# Mutating a nanobody against 5-hydroxyisourate hydrolase

A glutamate stood out at this site, the only acidic residue on a set of strands that also offered a proline, valines, an isoleucine and arginines. The target was 5-hydroxyisourate hydrolase from Candidatus Kentron sp. LFY, and the binder was a 113-residue nanobody. Every structure and every effect on binding here was computed rather than measured.

Target sequence: MMNISVHILDMADGRGATEVPIRLEREISPGQSIVVFVGITLPDGRRMDLLPKKAPMGIYRMIIDSGAYFARRDIVARFPRILITFRADQDVNYHLPVYIGPHAFQTYRGS

Starting nanobody: QVQLQESGGGLVQPGGSLRLSCAASGTNFRYNTMGWYRQAPGKERELVASIYPEDLTDYAESVEGRFTISRDNVKNTLYLQMNSLKPEDTAMYYCRDYRSGSWGQGTQVTVSS

Backbone model:
Amino acid sequence: MMNISVHILDMADGRGATEVPIRLEREISPGQSIVVFVGITLPDGRRMDLLPKKAPMGIYRMIIDSGAYFARRDIVARFPRILITFRADQDVNYHLPVYIGPHAFQTYRGS
Amino acid sequence: QVQLQESGGGLVQPGGSLRLSCAASGTNFRYNTMGWYRQAPGKERELVASIYPEDLTDYAESVEGRFTISRDNVKNTLYLQMNSLKPEDTAMYYCRDYRSGSWGQGTQVTVSS
């Protein structure tokens, strides 16, 4: 069954970025999306099973409130929000590792 | 400097209701993610409910359908409406602002006959 997971890591120490607000949207038409998940990352920086059962394939966008994470650490982040748009078009789990720093971020497809 | 102050706790019988409040100052309340946590004796503090920009909400499974998080952006106040209370809901309840990382002092909720 298709699903999406995320692991947010702090570039400075390689540890999970805890309590990071995240939002997942699905594009329904150009310029229009619906919200399919909201949550915060667990202490290890992870969230699993972001989609409900029978979620449609399509274009998804992850919105990460990296600014809240860094503000709590007294750092003004260059990237206060990170938006990652990706295609989910197979019956597999799409895992997204996201490394965040005050002045950089990196992501790739983990699976 | 963000300050949070909880109120509305108390002693209530099983099946009863309480409404908790958290007055916030020093933050832009409208756009923040905020949450209610609870801590029972001998347990770790656990997330109960969260509210996100555009008033999207999320709940722990143990309280879904019974608790409702909301906020009043004019009064800069976060609420937790707790219905159908159970003895297992007995805990100190805290609000949290995720941007500042601030906690309130807590308000005690005790559910017993």

Numbering is sequential along each chain and follows no antibody scheme.

In the starting model, the binder's T33 (CDR1) rested on target P21. In CDR2, Y52 covered target P21, V38, G39 and I40, while E54 and L56 met target R23. The binder's framework Y37 and CDR3 residues R96 and Y98 converged on that glutamate, E19, and Y98 and R99 reached a target helix at R72. Each step was compared with the baseline, meaning the best design up to that point.

## Step 1: E54D and S100Y

If tested, E54D with S100Y should come out far behind the baseline. The binder's E54 had formed a salt bridge with target R23, and S100 had only grazed target R72. The variant could not be placed reliably. Aspartate may have been too short or tyrosine too bulky, but the pairing left the cause open.

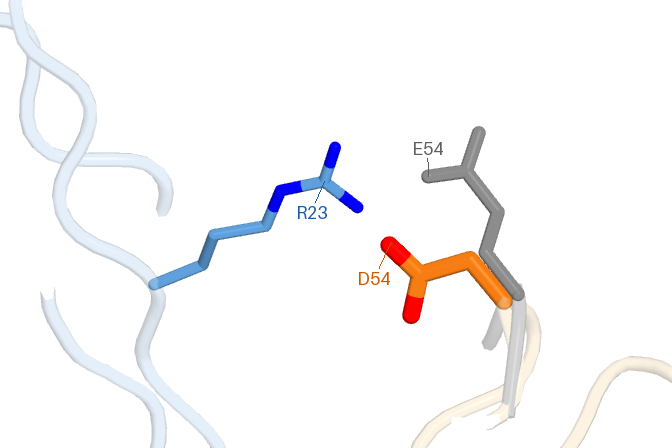
E54D near target R23, with the variant overlaid on the earlier pose, the old side chain gray, the new one orange and target residues blue. Throughout, dashed lines are the polar contacts of just the one model drawn; the text follows the consensus of the predictions, so the two can differ.

## Step 2: R99Y

Carrying R99Y, the modelled complex appeared far less stable than the baseline. The binder's R99 had leaned on target A68 and made a backbone-to-backbone hydrogen bond with R72. With tyrosine, no dependable arrangement emerged. A rigid ring perhaps could not follow the helix as the flexible arginine had.

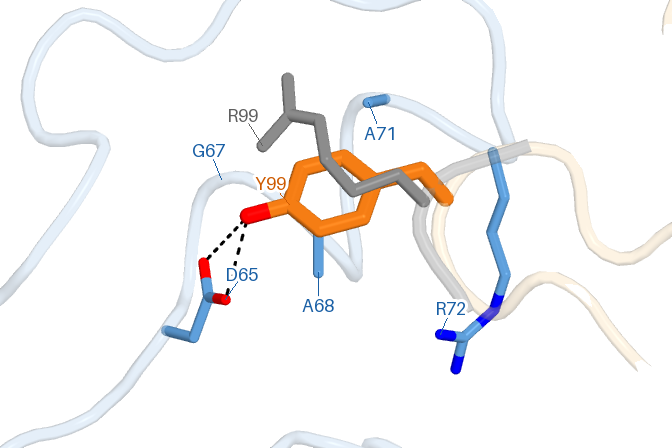
R99Y with target D65, G67, A68, A71 and R72.

## Step 3: T33V

Per the model, T33V probably left recognition of the target intact. Valine swaps threonine's hydroxyl for a methyl, and both side chains sat against target P21. Elsewhere, binder D58 gained a salt bridge with target R47, with no clear net benefit. The baseline stayed as it was.

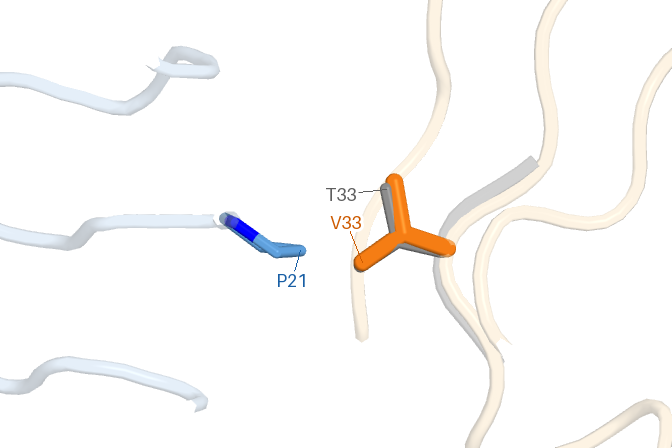
T33V beside target P21.

## Step 4: P53L

For P53L, the predicted verdict was a badly impaired binder. The CDR2 proline had scarcely met target R23, yet the leucine variant had no trustworthy placement. So light a contact explained little. Proline restricts the backbone, and it may have shaped the loop for its neighbours.

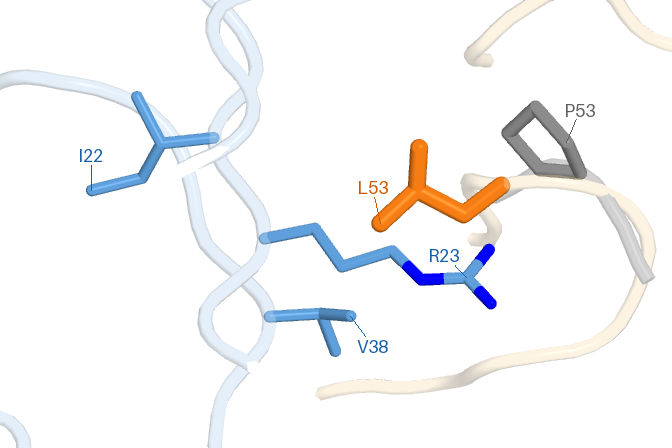
P53L overlaid on the earlier pose, with target I22, R23 and V38.

## Step 5: T33V and Y98F

Were the binder to take on T33V and Y98F, the expected result would be improved binding. V33 kept target P21, and the salt bridge from binder D58 to target R47 reappeared. Like the tyrosine, F98 lay against target E19 and I40 and kept the backbone hydrogen bond to R72.

Since T33V alone had been neutral, the gain pointed to Y98F, at least alongside V33. The contacts gave no clear reason, though a ring without a hydroxyl may be easier to bury beside I40. Both mutations entered the baseline.

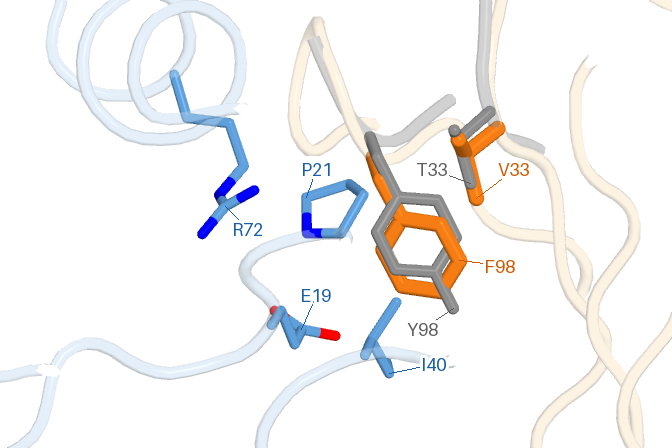
Y98F and T33V with target E19, P21, I40 and R72.

## Step 6: Y52R

Y52R was predicted to fall far behind the baseline. The binder's Y52 had covered target V38, G39 and I40 and hydrogen-bonded to the backbone of the latter two. The arginine variant found no convincing fit, plausibly because a flexible, charged side chain was a poor substitute for a ring on this nonpolar strand.

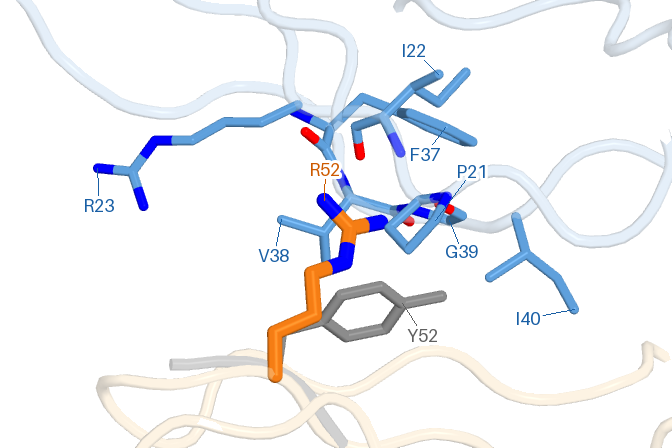
Y52R overlaid on the earlier pose, with target P21, R23, V38, G39 and I40.

## Step 7: D58E

With D58E, the computed complex looked less stable than the baseline. Either acid at this CDR2 position formed the salt bridge with target R47. Elsewhere, binder R96 stopped packing against target E19. The extra methylene may have nudged the interface, so preserving a charge pair did not guarantee the same fit.

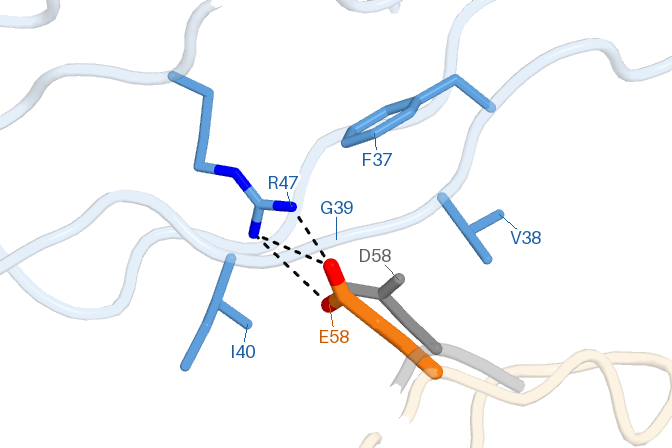
D58E with target V38, G39, I40 and R47.

## Step 8: V33I and L56I

According to the model, V33I with L56I probably impaired recognition severely. The binder's V33 had touched target P21, and L56 had covered V35 and V38. The variant's position was left uncertain. Added bulk at 33 or branching nearer the backbone at 56 could have been responsible, even though both mutations kept the hydrophobic character.

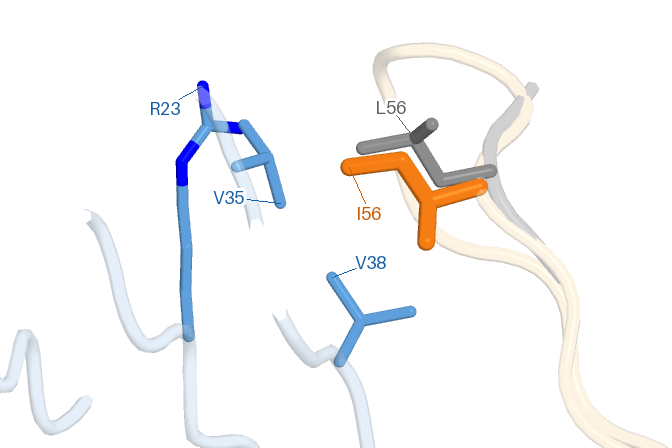
L56I overlaid on the earlier pose, with target R23, V35 and V38.

## Step 9: F98Y and S100T

The computed verdict on F98Y with S100T was a much weaker binder. Y98 retained the contacts with target E19, I40 and R72, and T100 brushed R72 as serine had. Binder R99 gained a salt bridge with target D65 but lost its packing against A71.

These shifts hardly explained so large a drop. Restoring the tyrosine presumably gave back the gain of step 5, and the branched threonine may have cost more.

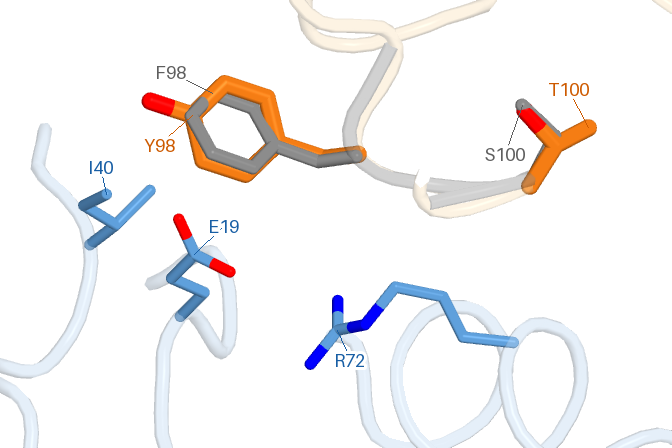
F98Y and S100T with target E19, I40 and R72.

## Step 10: R96D and F98Q

Adopting R96D and F98Q would bring a large predicted loss of binding. The binder's R96 had packed and formed a salt bridge with target E19, despite the like charge of target R72 nearby. F98 had spanned E19 and I40. The variant, which put an acid opposite an acid and removed the ring, could not be positioned with confidence. Either change might have been enough.

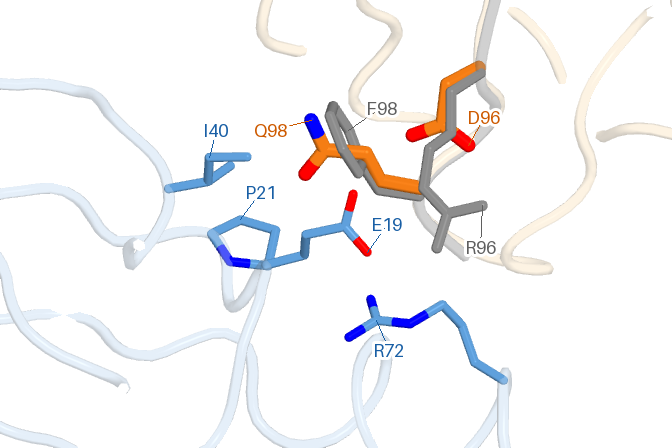
F98Q and R96D overlaid on the earlier pose, with target E19, P21, I40 and R72.

## Step 11: F98Q and S100A

In a test, F98Q with S100A should finish well behind the baseline. No reliable complex was obtained. Binder S100 had been marginal to target R72, whereas F98 had lain across E19 and I40. That made the polar glutamine the likelier culprit, although it was never tried alone.

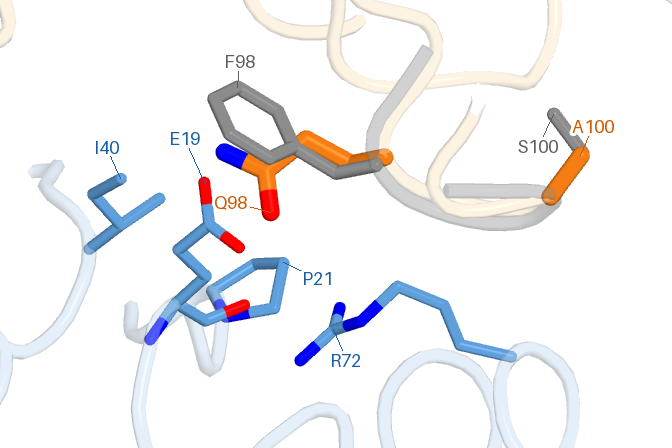
F98Q and S100A overlaid on the earlier pose, with target E19, P21, I40 and R72.

## Step 12: Y52M

Bearing Y52M, the predicted complex seemed much less stable than the baseline. Methionine touched target P21, V38 and G39, but lost the tyrosine's contact with I40 and its hydrogen bonding to the target backbone. Binder D58 also settled against target V38 and G39. Hydrophobicity alone apparently could not replace a broad, flat ring.

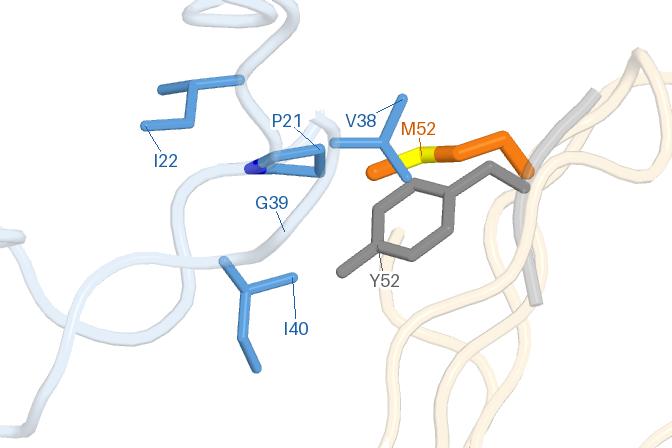
Y52M with target P21, I22, V38, G39 and I40.

## Step 13: R96D

By the model's account, R96D alone probably did heavy damage to recognition. The variant had no credible placement. Aspartate could have relieved repulsion from target R72, but it removed the salt bridge with E19 and set a negative charge there. Pairing with E19 seemed to matter more, and this mutation could by itself account for step 10.

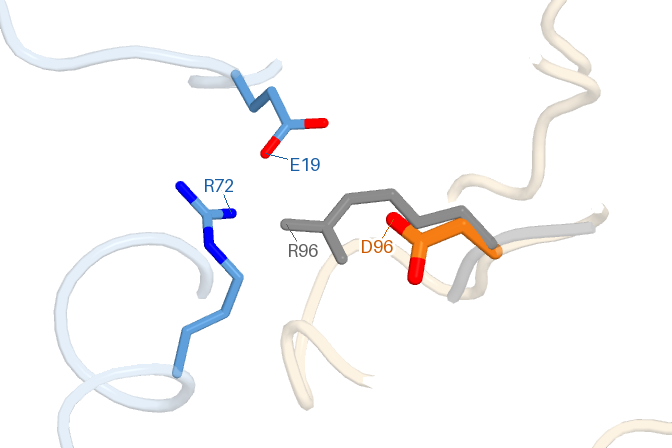
R96D overlaid on the earlier pose, with target E19 and R72.

## Step 14: F98D and R99Y

For F98D with R99Y, the modelled verdict was a greatly impaired binder, and it sat in a different pose. D98 left target E19, I40 and R72 for a salt bridge with R47. Y99 left the helix at target A68, A71 and R72 for V38, G39 and I40. These new contacts apparently could not make up for the original CDR3 grip.

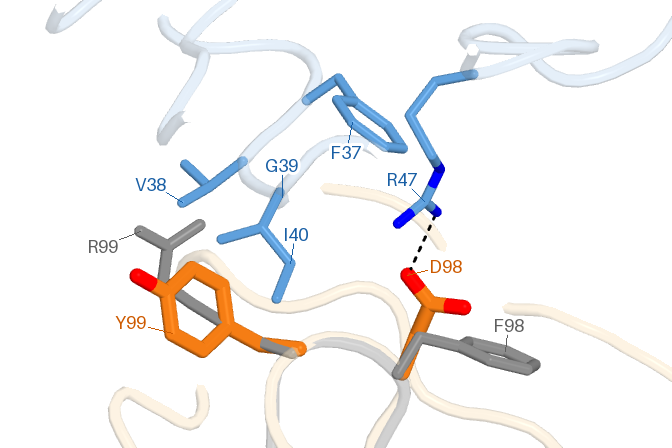
R99Y and F98D with target V38, G39, I40 and R47, the old binder overlaid on the new pose.

## Step 15: Y52K

If the binder took on Y52K, a steep loss of binding would be expected. The tyrosine had covered target V38, G39 and I40, and the lysine variant could not be docked convincingly. As with arginine, burying a charge on that strand while giving up the ring was the likely problem.

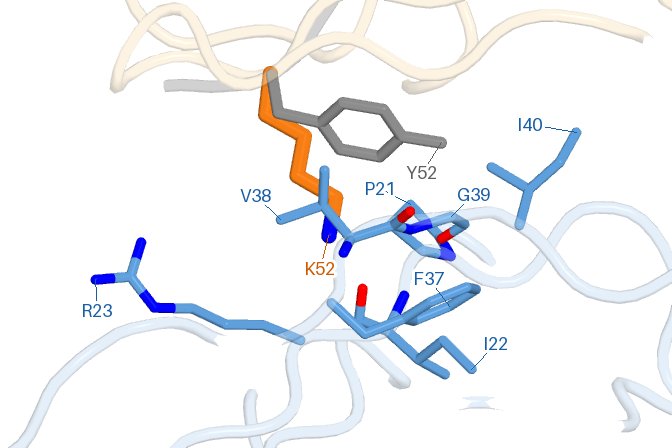
Y52K overlaid on the earlier pose, with target P21, R23, V38, G39 and I40.

## Step 16: T57V and D58T

T57V with D58T was predicted to trail the baseline by a wide margin. Binder T57 had only skimmed target V38, while D58 had paired with target R47. The variant's placement was unreliable. Losing the acid was a plausible cause, but an effect of valine on the loop could not be excluded.

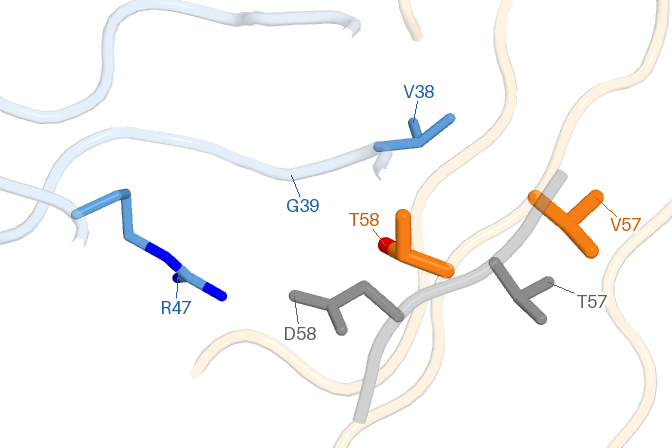
D58T and T57V with target V38, G39 and R47.

## Step 17: Y52F

Carrying Y52F, the modelled complex appeared more stable than the baseline. Phenylalanine kept target V38, G39 and I40 and added P21, while binder D58 came to rest against target G39. The hydrogen bonding to the target backbone vanished, so it was apparently dispensable. The ring seemed to be what counted, perhaps seating better without its hydroxyl. Y52F joined the baseline.

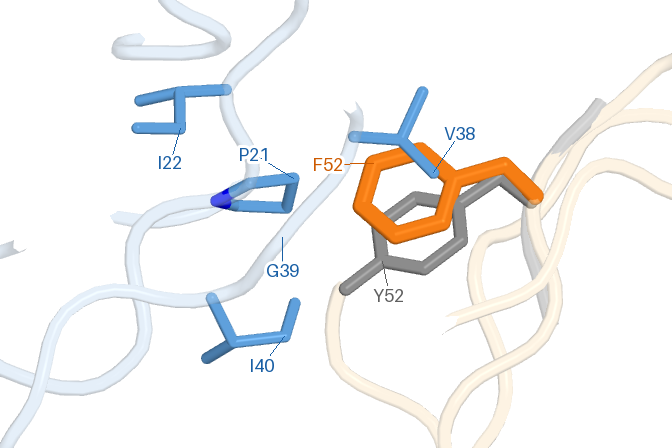
Y52F with target P21, I22, V38, G39 and I40.

## Step 18: V33S and L56I

Per the model, V33S with L56I probably weakened recognition. S33 still met target P21, and I56 still met V35 and V38. However, binder D58 lost both its contact with target G39 and its salt bridge with R47. A smaller side chain at 33 or a reshaped one at 56 may have shifted CDR2. Both variants containing L56I fared worse, but neither isolated it.

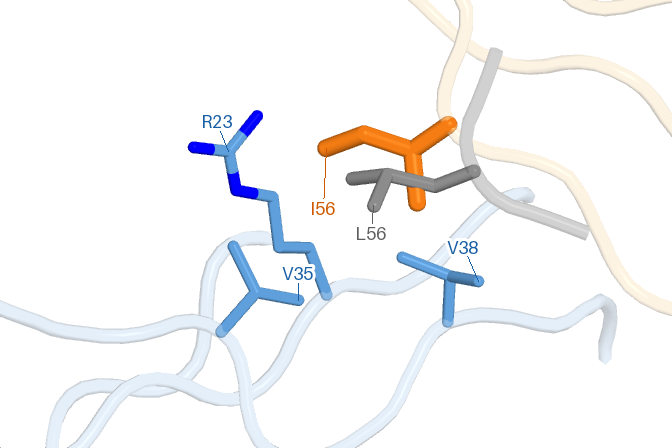
L56I with target R23, V35 and V38.

## The resulting design

The best design was the one from step 17, carrying T33V, Y52F and Y98F. It was predicted to bind far better than the starting nanobody, with a confidently modelled interface.

Final sequence: QVQLQESGGGLVQPGGSLRLSCAASGTNFRYNVMGWYRQAPGKERELVASIFPEDLTDYAESVEGRFTISRDNVKNTLYLQMNSLKPEDTAMYYCRDFRSGSWGQGTQVTVSS

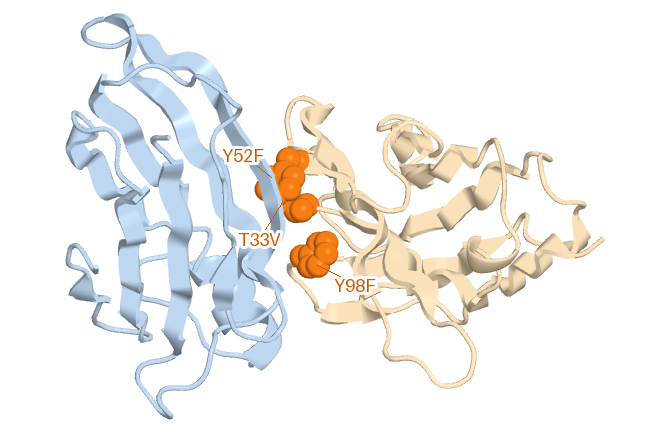
The whole final complex, with the target pale blue, the binder pale orange and the side chains that differ from the start as orange spheres.

## What this target wants from a binder

The predictions favored aromatic rings without hydroxyls at binder positions 52 and 98. F52 covered target P21, V38, G39 and I40, and F98 lay against target E19 and I40. Nonpolar side chains surrounded them, with binder V33 on target P21, L56 on V35 and V38, and framework L47 on I40. Threonine had served about as well as valine at 33 in the starting design.

Around that core, the predictions favored complementary charges. Binder R96 paired with target E19, which also took a hydrogen bond from binder Y37. Binder E54 paired with target R23, and D58 with target R47, where aspartate did better than glutamate. Binder R99 reached target D65 and A68, and the backbones of 98 and 99 held target R72.

The predictions disfavored charged or flexible replacements for the ring at 52, an acid at 96, tyrosine at 99 and leucine in place of P53. Polar replacements for the ring at 98, isoleucine at 56 and changes to S100 also fared poorly, though only ever alongside other mutations.